The target, a BMC domain-containing protein, had the sequence: MERYQAIGAVETFGLVYALEAADAMVKASDVDVIAYVNTASGYIAVIVQGETAACKTAVEAGVKAVETMGTEVYSSVVIPGPHEDLKKIIDKYSLEMMFPEETVE

The starting design, a 93-residue minibinder, had the sequence: SRERYAEALEVLERWAARLGGPGSDEFRRILRRIAASADPDGKRLIQDGIALLYFFIRRNVPDPDERRRLFQALAAFEQALFESPEAAAALLQ

The two are predicted to dock like this:
Amino acid sequence: MERYQAIGAVETFGLVYALEAADAMVKASDVDVIAYVNTASGYIAVIVQGETAACKTAVEAGVKAVETMGTEVYSSVVIPGPHEDLKKIIDKYSLEMMFPEETVE
Amino acid sequence: SRERYAEALEVLERWAARLGGPGSDEFRRILRRIAASADPDGKRLIQDGIALLYFFIRRNVPDPDERRRLFQALAAFEQALFESPEAAAALLQ
Repeated sequence: MERYQAIGAVETFGLVYALEAADAMVKASDVDVIAYVNTASGYIAVIVQGETAACKTAVEAGVKAVETMGTEVYSSVVIPGPHEDLKKIIDKYSLEMMFPEETVE
Repeated sequence: SRERYAEALEVLERWAARLGGPGSDEFRRILRRIAASADPDGKRLIQDGIALLYFFIRRNVPDPDERRRLFQALAAFEQALFESPEAAAALLQ
């Protein structure tokens, strides 16, 4: 079985909507939240990782959750084969959060 | 707007007051500290504080409709801090 790790991202204005999107994304499919990235002035992208289909389902759920809250996502994307340099960008702009890491190797 | 910001803060304060207890007192203290932060170095405090307030609401509000309204209020509060720090400071008078 080929294991190919895709990335899904939902970008919102503010951390509250990003956290709501993240909750919906992980509940909708088998993805892990790997980062919250400050992309510009108050905009936060939630980054999830999993198989391409799982990331697509997760992103759809995250967008719907934000729309249910009465706002729009700024952007969303699924990247089936992320370039290795994407990790450097994620690491550089990731937020330090005061809650437990949920990622297990 | 300043009116929506003040309304959002009032919603959060009233909810926390009804909840009561040490957790509610801490919620209100964090909220006020964030509102008082106009300093560029306060960005980290805002992010950490908002996350704490978010998870406090999620833990203490099982009703989805009430939870959504509180998250909308928290989001409005957060966005006002990024868009208009002086409006946030005015509410602390």

The site centred on a target helix carrying nonpolar Leu15, Val16 and Leu19 beside acidic Glu20 and Asp23. Helix 3 of the binder lay against it and reached the target's Leu95, Met98 and Phe99, while helix 4 ran from target Met69 towards Phe13 and Gly42. All structures and effects on binding described here came from computation, not from measurement. Each trial altered the binder and was compared with the reference, the best design up to that point.

Trial 1 put alanine in place of Asp48, which touched target Met98, and tyrosine in place of Phe71, which lay against target Val16, Glu20 and Met69. The variant was inferior by the score and could not be placed reliably on the target. A hydroxyl added to an enclosed ring may have been hard to accommodate, although the loss of the aspartate could also have mattered.

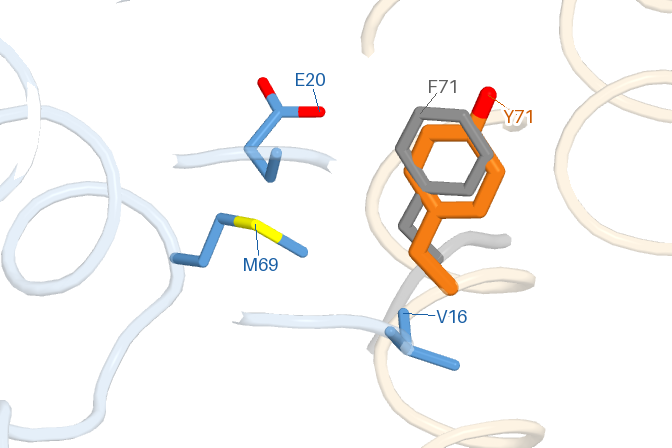
Tyrosine (orange) in place of Phe71 (gray), with target Val16, Glu20 and Met69 (blue). Dashes in these pictures mark polar contacts in a single prediction; the description keeps to bonds found in a majority of the models.

In trial 2, isoleucine was tested in place of Gln47, a helix 3 residue resting on target Leu95. The score was essentially unchanged, and the reference was kept. Isoleucine touched target Met97 as well as Leu95, so the extra nonpolar contact at this edge brought no evident benefit.

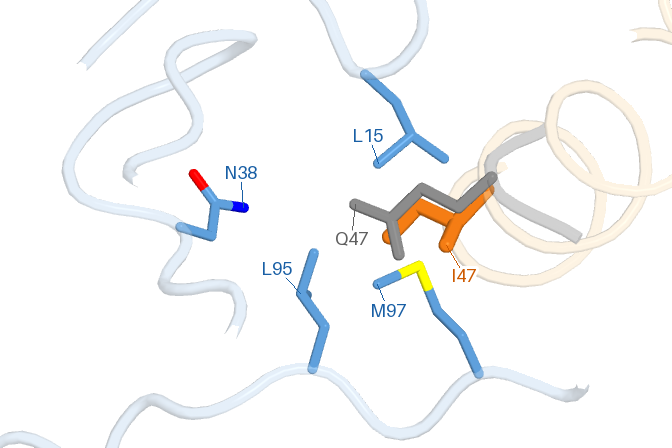
Isoleucine in place of Gln47, with target Leu15, Asn38, Leu95 and Met97.

Trial 3 introduced arginine in place of Tyr54 and tryptophan in place of Arg58. The tyrosine had covered target Leu19 and Glu20 and hydrogen-bonded to the latter, while Arg58 had formed salt bridges with target Glu20 and Asp23, close to the like charge of Lys27. By the score, the pair was inferior. No dependable binding geometry emerged, suggesting that a positive charge moved one helical turn could not stand in for the original arrangement of ring and charge.

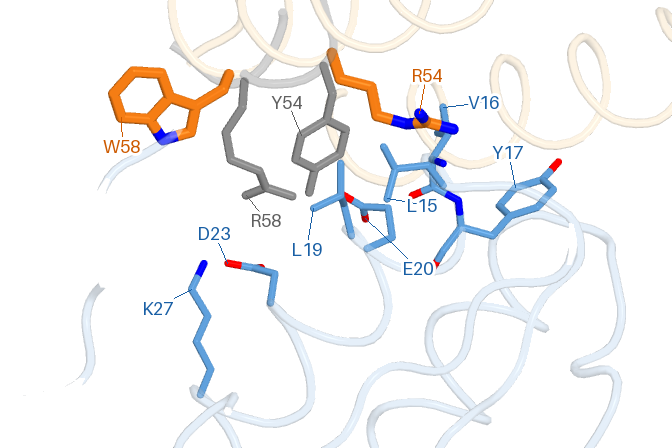
Arginine in place of Tyr54 and tryptophan in place of Arg58, overlaid on the reference pose, with target Leu15, Val16, Tyr17, Leu19, Glu20, Asp23 and Lys27.

Trial 4 put histidine in place of Gln72 and leucine in place of Gln79. These helix 4 glutamines lay against target Met69 and Phe13, respectively, each hydrogen-bonding to its partner's backbone. The result was inferior by the score, and its position on the target was uncertain. Leucine's side chain cannot form such a bond and histidine's has a different reach, so either backbone contact may have been lost.

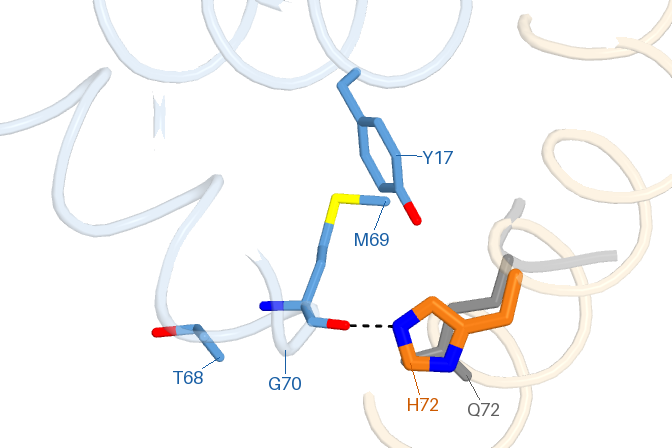
Histidine in place of Gln72, with target Tyr17, Thr68, Met69 and Gly70.

Trial 5 combined glutamate in place of Asp41, a loop residue without persistent target contact, with histidine in place of Tyr54, the partner of target Leu19 and Glu20. It scored as inferior and gave no trustworthy complex. The smaller ring was the likelier cause, since it might not span both target residues, but its effect was not isolated.

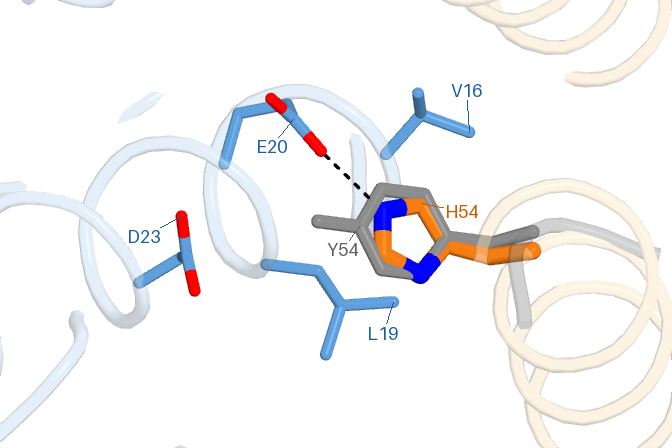
Histidine in place of Tyr54, with target Val16, Leu19, Glu20 and Asp23.

In trial 6, proline stood in place of Ala38, a loop residue with no stable target partner, and serine in place of Ala75, which sat against target Val16 and Tyr17. This design was inferior by the score, with its binding mode unresolved. Serine may have brought a hydroxyl into a close nonpolar contact, or proline may have strained the loop.

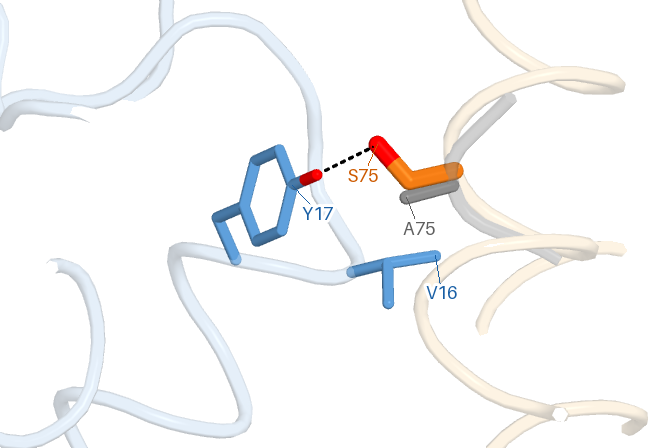
Serine in place of Ala75, with target Val16 and Tyr17.

Trial 7 set lysine in place of Tyr54 and asparagine in place of Arg58, changing the residues that together engaged target Leu19, Glu20 and Asp23. The score ranked it inferior, and no convincing placement was found. Lysine offered a positive charge but no ring, and the short, neutral asparagine could form no salt bridge, which probably left the acidic patch poorly matched.

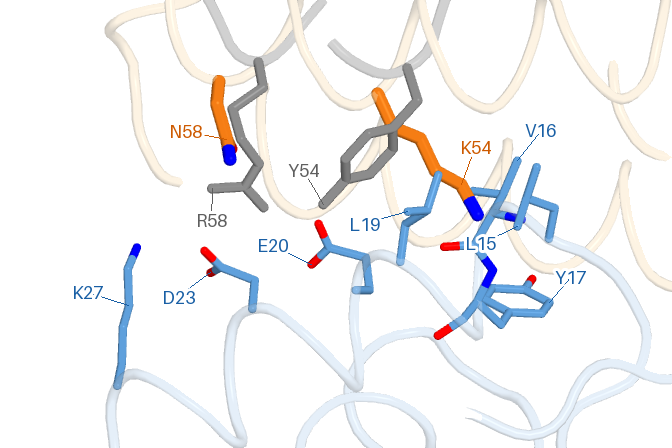
Lysine in place of Tyr54 and asparagine in place of Arg58, overlaid on the reference pose, with target Leu15, Val16, Tyr17, Leu19, Glu20, Asp23 and Lys27.

Trial 8 used isoleucine in place of Phe55, which met target Phe99, and glutamine in place of Arg68, which lay along target Thr68 and Met69. The variant was inferior by the score and lacked a well-defined orientation. Both side chains had become smaller, so the loss of an aromatic pairing or of arginine's long reach could have been responsible.

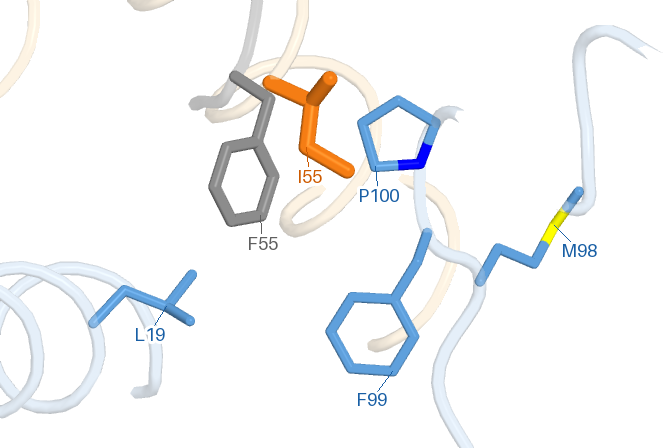
Isoleucine in place of Phe55, with target Leu19, Met98, Phe99 and Pro100.

Trial 9 put methionine in place of Phe71 and phenylalanine in place of Gln72. Both original residues touched target Met69, with Phe71 also reaching target Val16 and Glu20. The combination proved inferior by the score, and the complex could not be modelled with confidence. Removing the glutamine's hydrogen bond to the Met69 backbone was one plausible cost, and the flexibility of the new methionine was another.

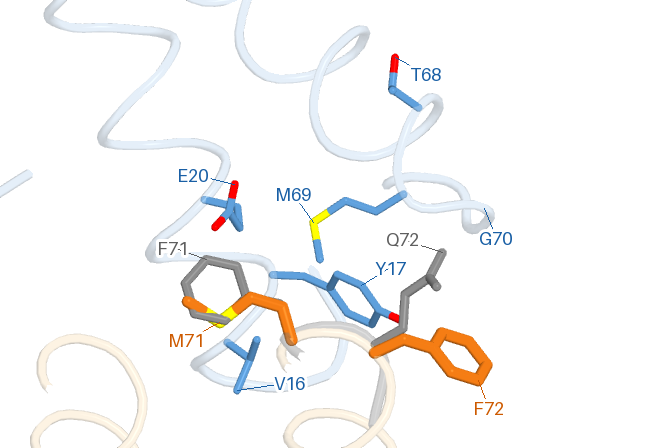
Methionine in place of Phe71 and phenylalanine in place of Gln72, with target Val16, Tyr17, Glu20, Thr68, Met69 and Gly70.

Trial 10 made a single substitution, leucine in place of Tyr54, over target Leu19 and Glu20. It was inferior by the score and yielded no reliable arrangement of the two chains. Here the loss could be assigned to one position. Hydrophobicity alone was apparently insufficient where tyrosine had supplied both a broad ring and a hydrogen bond to the target's Glu20.

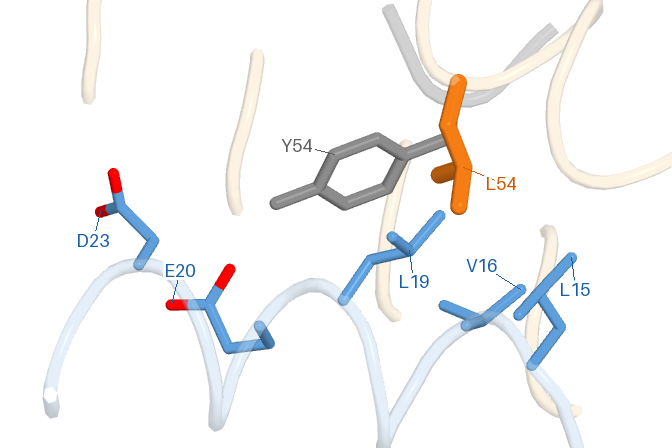
Leucine in place of Tyr54, with target Leu15, Val16, Leu19, Glu20 and Asp23.

Trial 11 introduced arginine in place of Leu52, which had no lasting target contact, and isoleucine in place of Phe82, which rested on target Gly42. The design was superior by the score and became the reference. Ile82 touched target Phe13 as well as Gly42, whereas Arg52 found no regular partner. The compact, branched side chain may have fitted these target loops better, although an indirect contribution from the arginine could not be excluded.

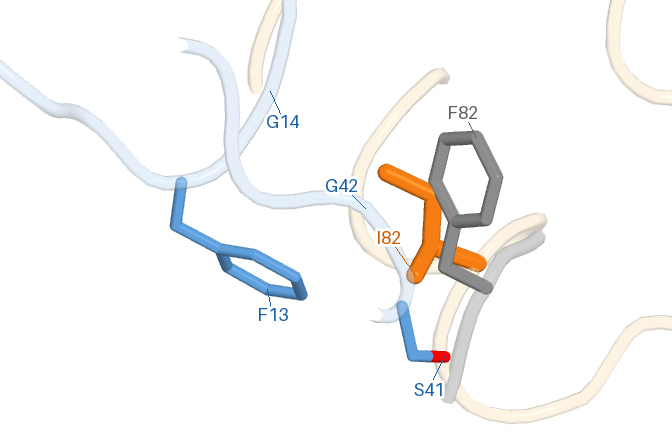
Isoleucine in place of Phe82, with target Phe13, Gly14, Ser41 and Gly42.

In trial 12, leucine was tested in place of Phe71, which now contacted target Glu20 and Met69. This substitution was superior by the score and was carried forward. Leu71 retained only the contact with Glu20, so added contact did not explain the gain. A smaller side chain may have let helix 4 settle more comfortably. Methionine, also less bulky than phenylalanine, had been tried only alongside a change at Gln72.

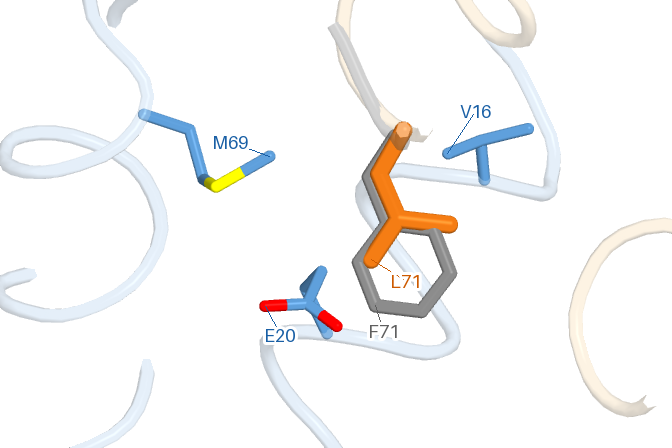
Leucine in place of Phe71, with target Val16, Glu20 and Met69.

Trial 13 put glycine in place of Ser24, a helix 2 residue with no consistent target contact, and glutamate in place of Lys43, which grazed target Asn38 from helix 3. By the score it was superior, and both substitutions entered the reference. Glu43 formed a hydrogen bond to Asn38, while Gly24 remained unengaged. A carboxylate is a good acceptor for an amide, making this bond the likelier explanation, though the substitutions were not tested apart.

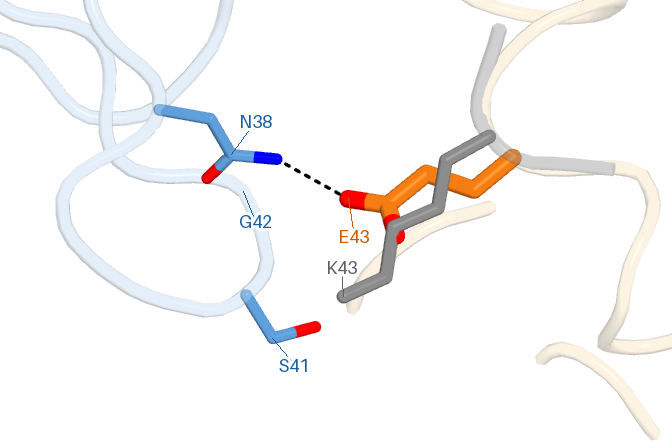
Glutamate in place of Lys43, with target Asn38, Ser41 and Gly42.

Trial 14 paired glutamine in place of Glu43, the partner of target Asn38, with leucine in place of Arg68, which touched target Met69. The outcome was inferior by the score. Leu68 still met Met69, and the binder's Leu71 and Gln72 gained contact with it, but Gln43 no longer held Asn38. The lost hydrogen bond may have outweighed the added packing, or the removal of arginine's charge may have carried its own cost.

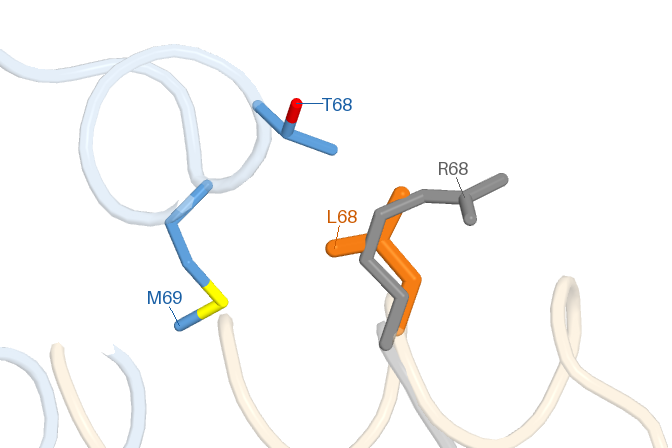
Leucine in place of Arg68, with target Thr68 and Met69.

Trial 15 introduced leucine in place of both Ala51, which lightly brushed target Leu15, Leu19 and Met98, and Arg58, which bridged target Glu20 and Asp23. The variant scored as inferior. Leu51 pressed against target Leu19, Met97 and Phe99, but Leu58 made no sustained contact, and the binder's Phe55 lost its hold on Leu19. The new nonpolar contacts probably could not repay the loss of the salt bridges, and Leu51 may also have crowded its neighbour.

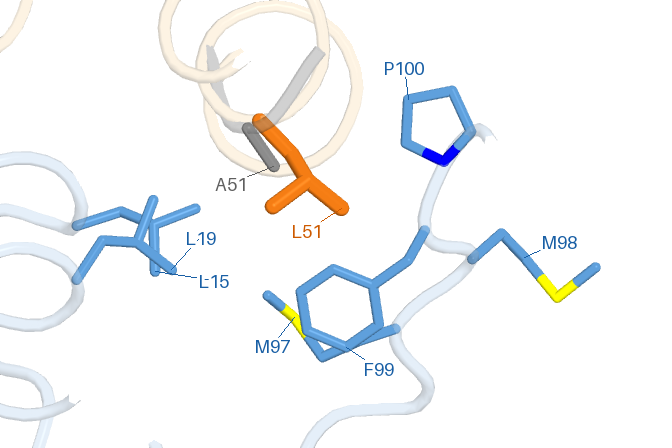
Leucine in place of Ala51, with target Leu15, Leu19, Met97, Met98, Phe99 and Pro100.

In trial 16, methionine stood in place of the lightly engaged Ala51, and phenylalanine in place of Gln79, which lay against target Phe13 and bonded to its backbone. The score placed this design as inferior. Met51 reached target Leu15, Leu19, Met97 and Pro100, and Phe79 met target Phe13 and Tyr17. However, the backbone hydrogen bond disappeared, as did a contact between the binder's Glu83 and Phe13. As in the preceding trial, greater nonpolar coverage appeared a poor exchange for a specific polar interaction.

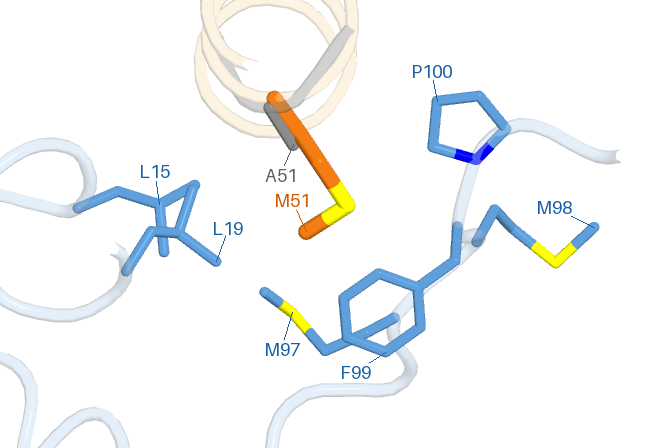
Methionine in place of Ala51, with target Leu15, Leu19, Met97, Met98, Phe99 and Pro100.

Trial 17 put glutamate in place of Asp48, now only in marginal contact with target Met98, and phenylalanine in place of Leu71, which touched target Glu20. It was inferior by the score. Glu48 had no stable partner, while Phe71 contacted target Met69 in addition to Glu20. The result agreed with the preference for leucine in trial 12, although the change at position 48 may have contributed.

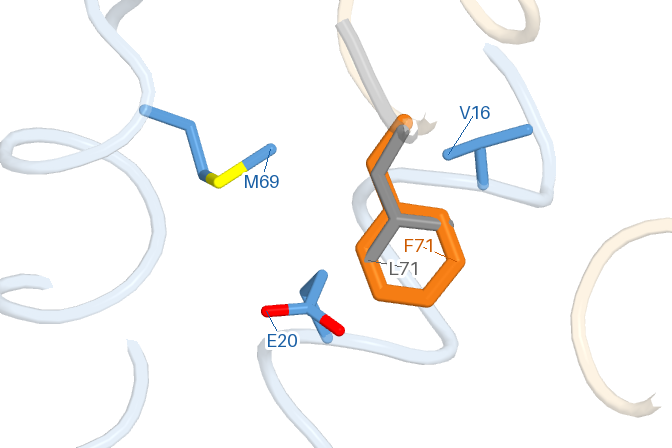
Phenylalanine in place of Leu71, with target Val16, Glu20 and Met69.

Trial 18 used asparagine in place of the binder's Gly42, in a loop, and valine in place of Ile46, in helix 3. Neither original residue was in regular contact with the target. The variant was superior by the score and was adopted as the reference. The new residues were equally unengaged, so the contacts offered no explanation, though an effect on the start of helix 3 was conceivable.

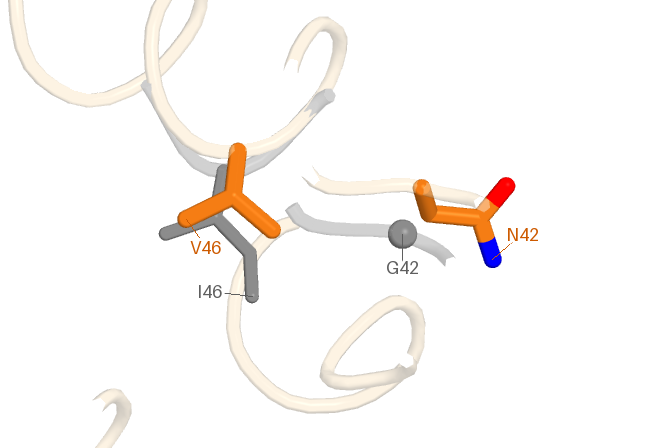
Asparagine in place of binder Gly42 and valine in place of Ile46, with no target residue near enough to be drawn.

Trial 19 set asparagine in place of Tyr54 and histidine in place of Arg59. The tyrosine covered target Val16, Leu19 and Glu20, hydrogen-bonding to Glu20 and the Leu19 backbone, and the arginine rested on target Val104. By the score, the pair was inferior. Asn54 touched only Leu19 and made neither bond, while His59 just reached target Glu101. The binder's Phe55 exchanged target Leu19 for Pro100, and Arg58 was no longer close to target Lys27. Any relief from that repulsion was probably outweighed by the lost contacts, particularly those of the tyrosine.

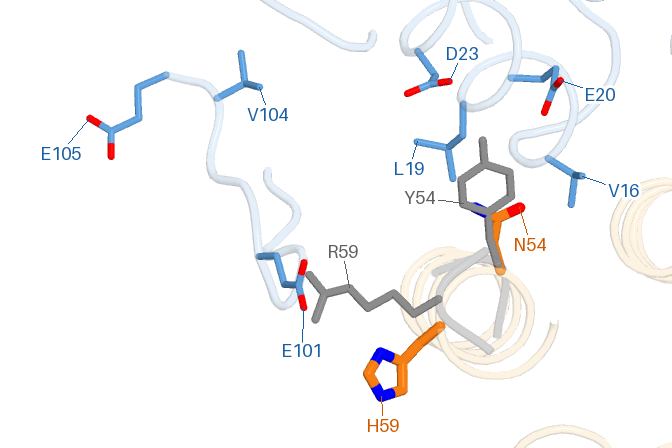
Asparagine in place of Tyr54 and histidine in place of Arg59, with target Val16, Leu19, Glu20, Asp23, Glu101, Val104 and Glu105.

The best design overall was that of trial 18, with the sequence: SRERYAEALEVLERWAARLGGPGGDEFRRILRRIAASADPDNERLVQDGIARLYFFIRRNVPDPDERRRLLQALAAFEQALIESPEAAAALLQ

It carried Gly24, Asn42, Glu43, Val46, Arg52, Leu71 and Ile82, was far superior to the starting design by the score, and had a confidently predicted interface.

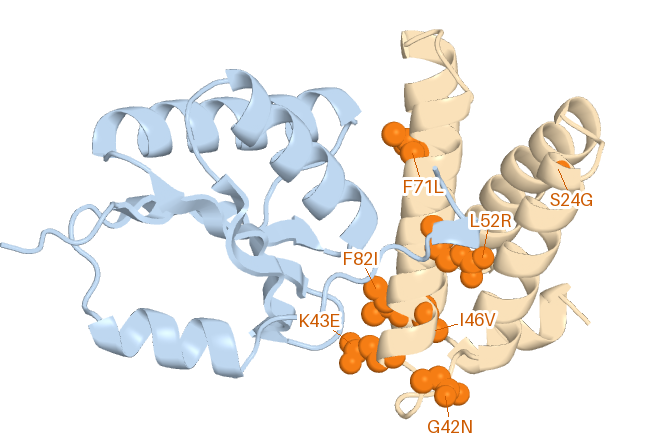
The final complex, with the target in pale blue, the binder in pale orange and the side chains that differ from the start as orange spheres.

Taken together, the predictions favored a binder that matched both the nonpolar and the acidic parts of the central target helix. On helix 3, the clearest preference was for tyrosine at position 54, whose ring and hydroxyl served target Val16, Leu19 and Glu20. Every variant lacking it was inferior. Paired substitutions also supported arginine at 58 for target Glu20 and Asp23, an aromatic ring at 55 for target Leu19 and Phe99, and glutamate at 43 for target Asn38.

On helix 4, the predictions favored leucine over phenylalanine at 71. With less certainty, they favored isoleucine at 82, alanine at 75, arginine at 68, and glutamines at 72 and 79 to bond with the backbone of target Met69 and Phe13. Ile50 and Leu74 covered target Leu15 and Val16, and Glu78 bonded to the backbone of both, but these positions were never varied. The main thing to avoid was giving up a hydrogen bond or salt bridge while adding nonpolar bulk, as in the variants enlarged at position 51, since additional contact alone did not reliably improve predicted binding.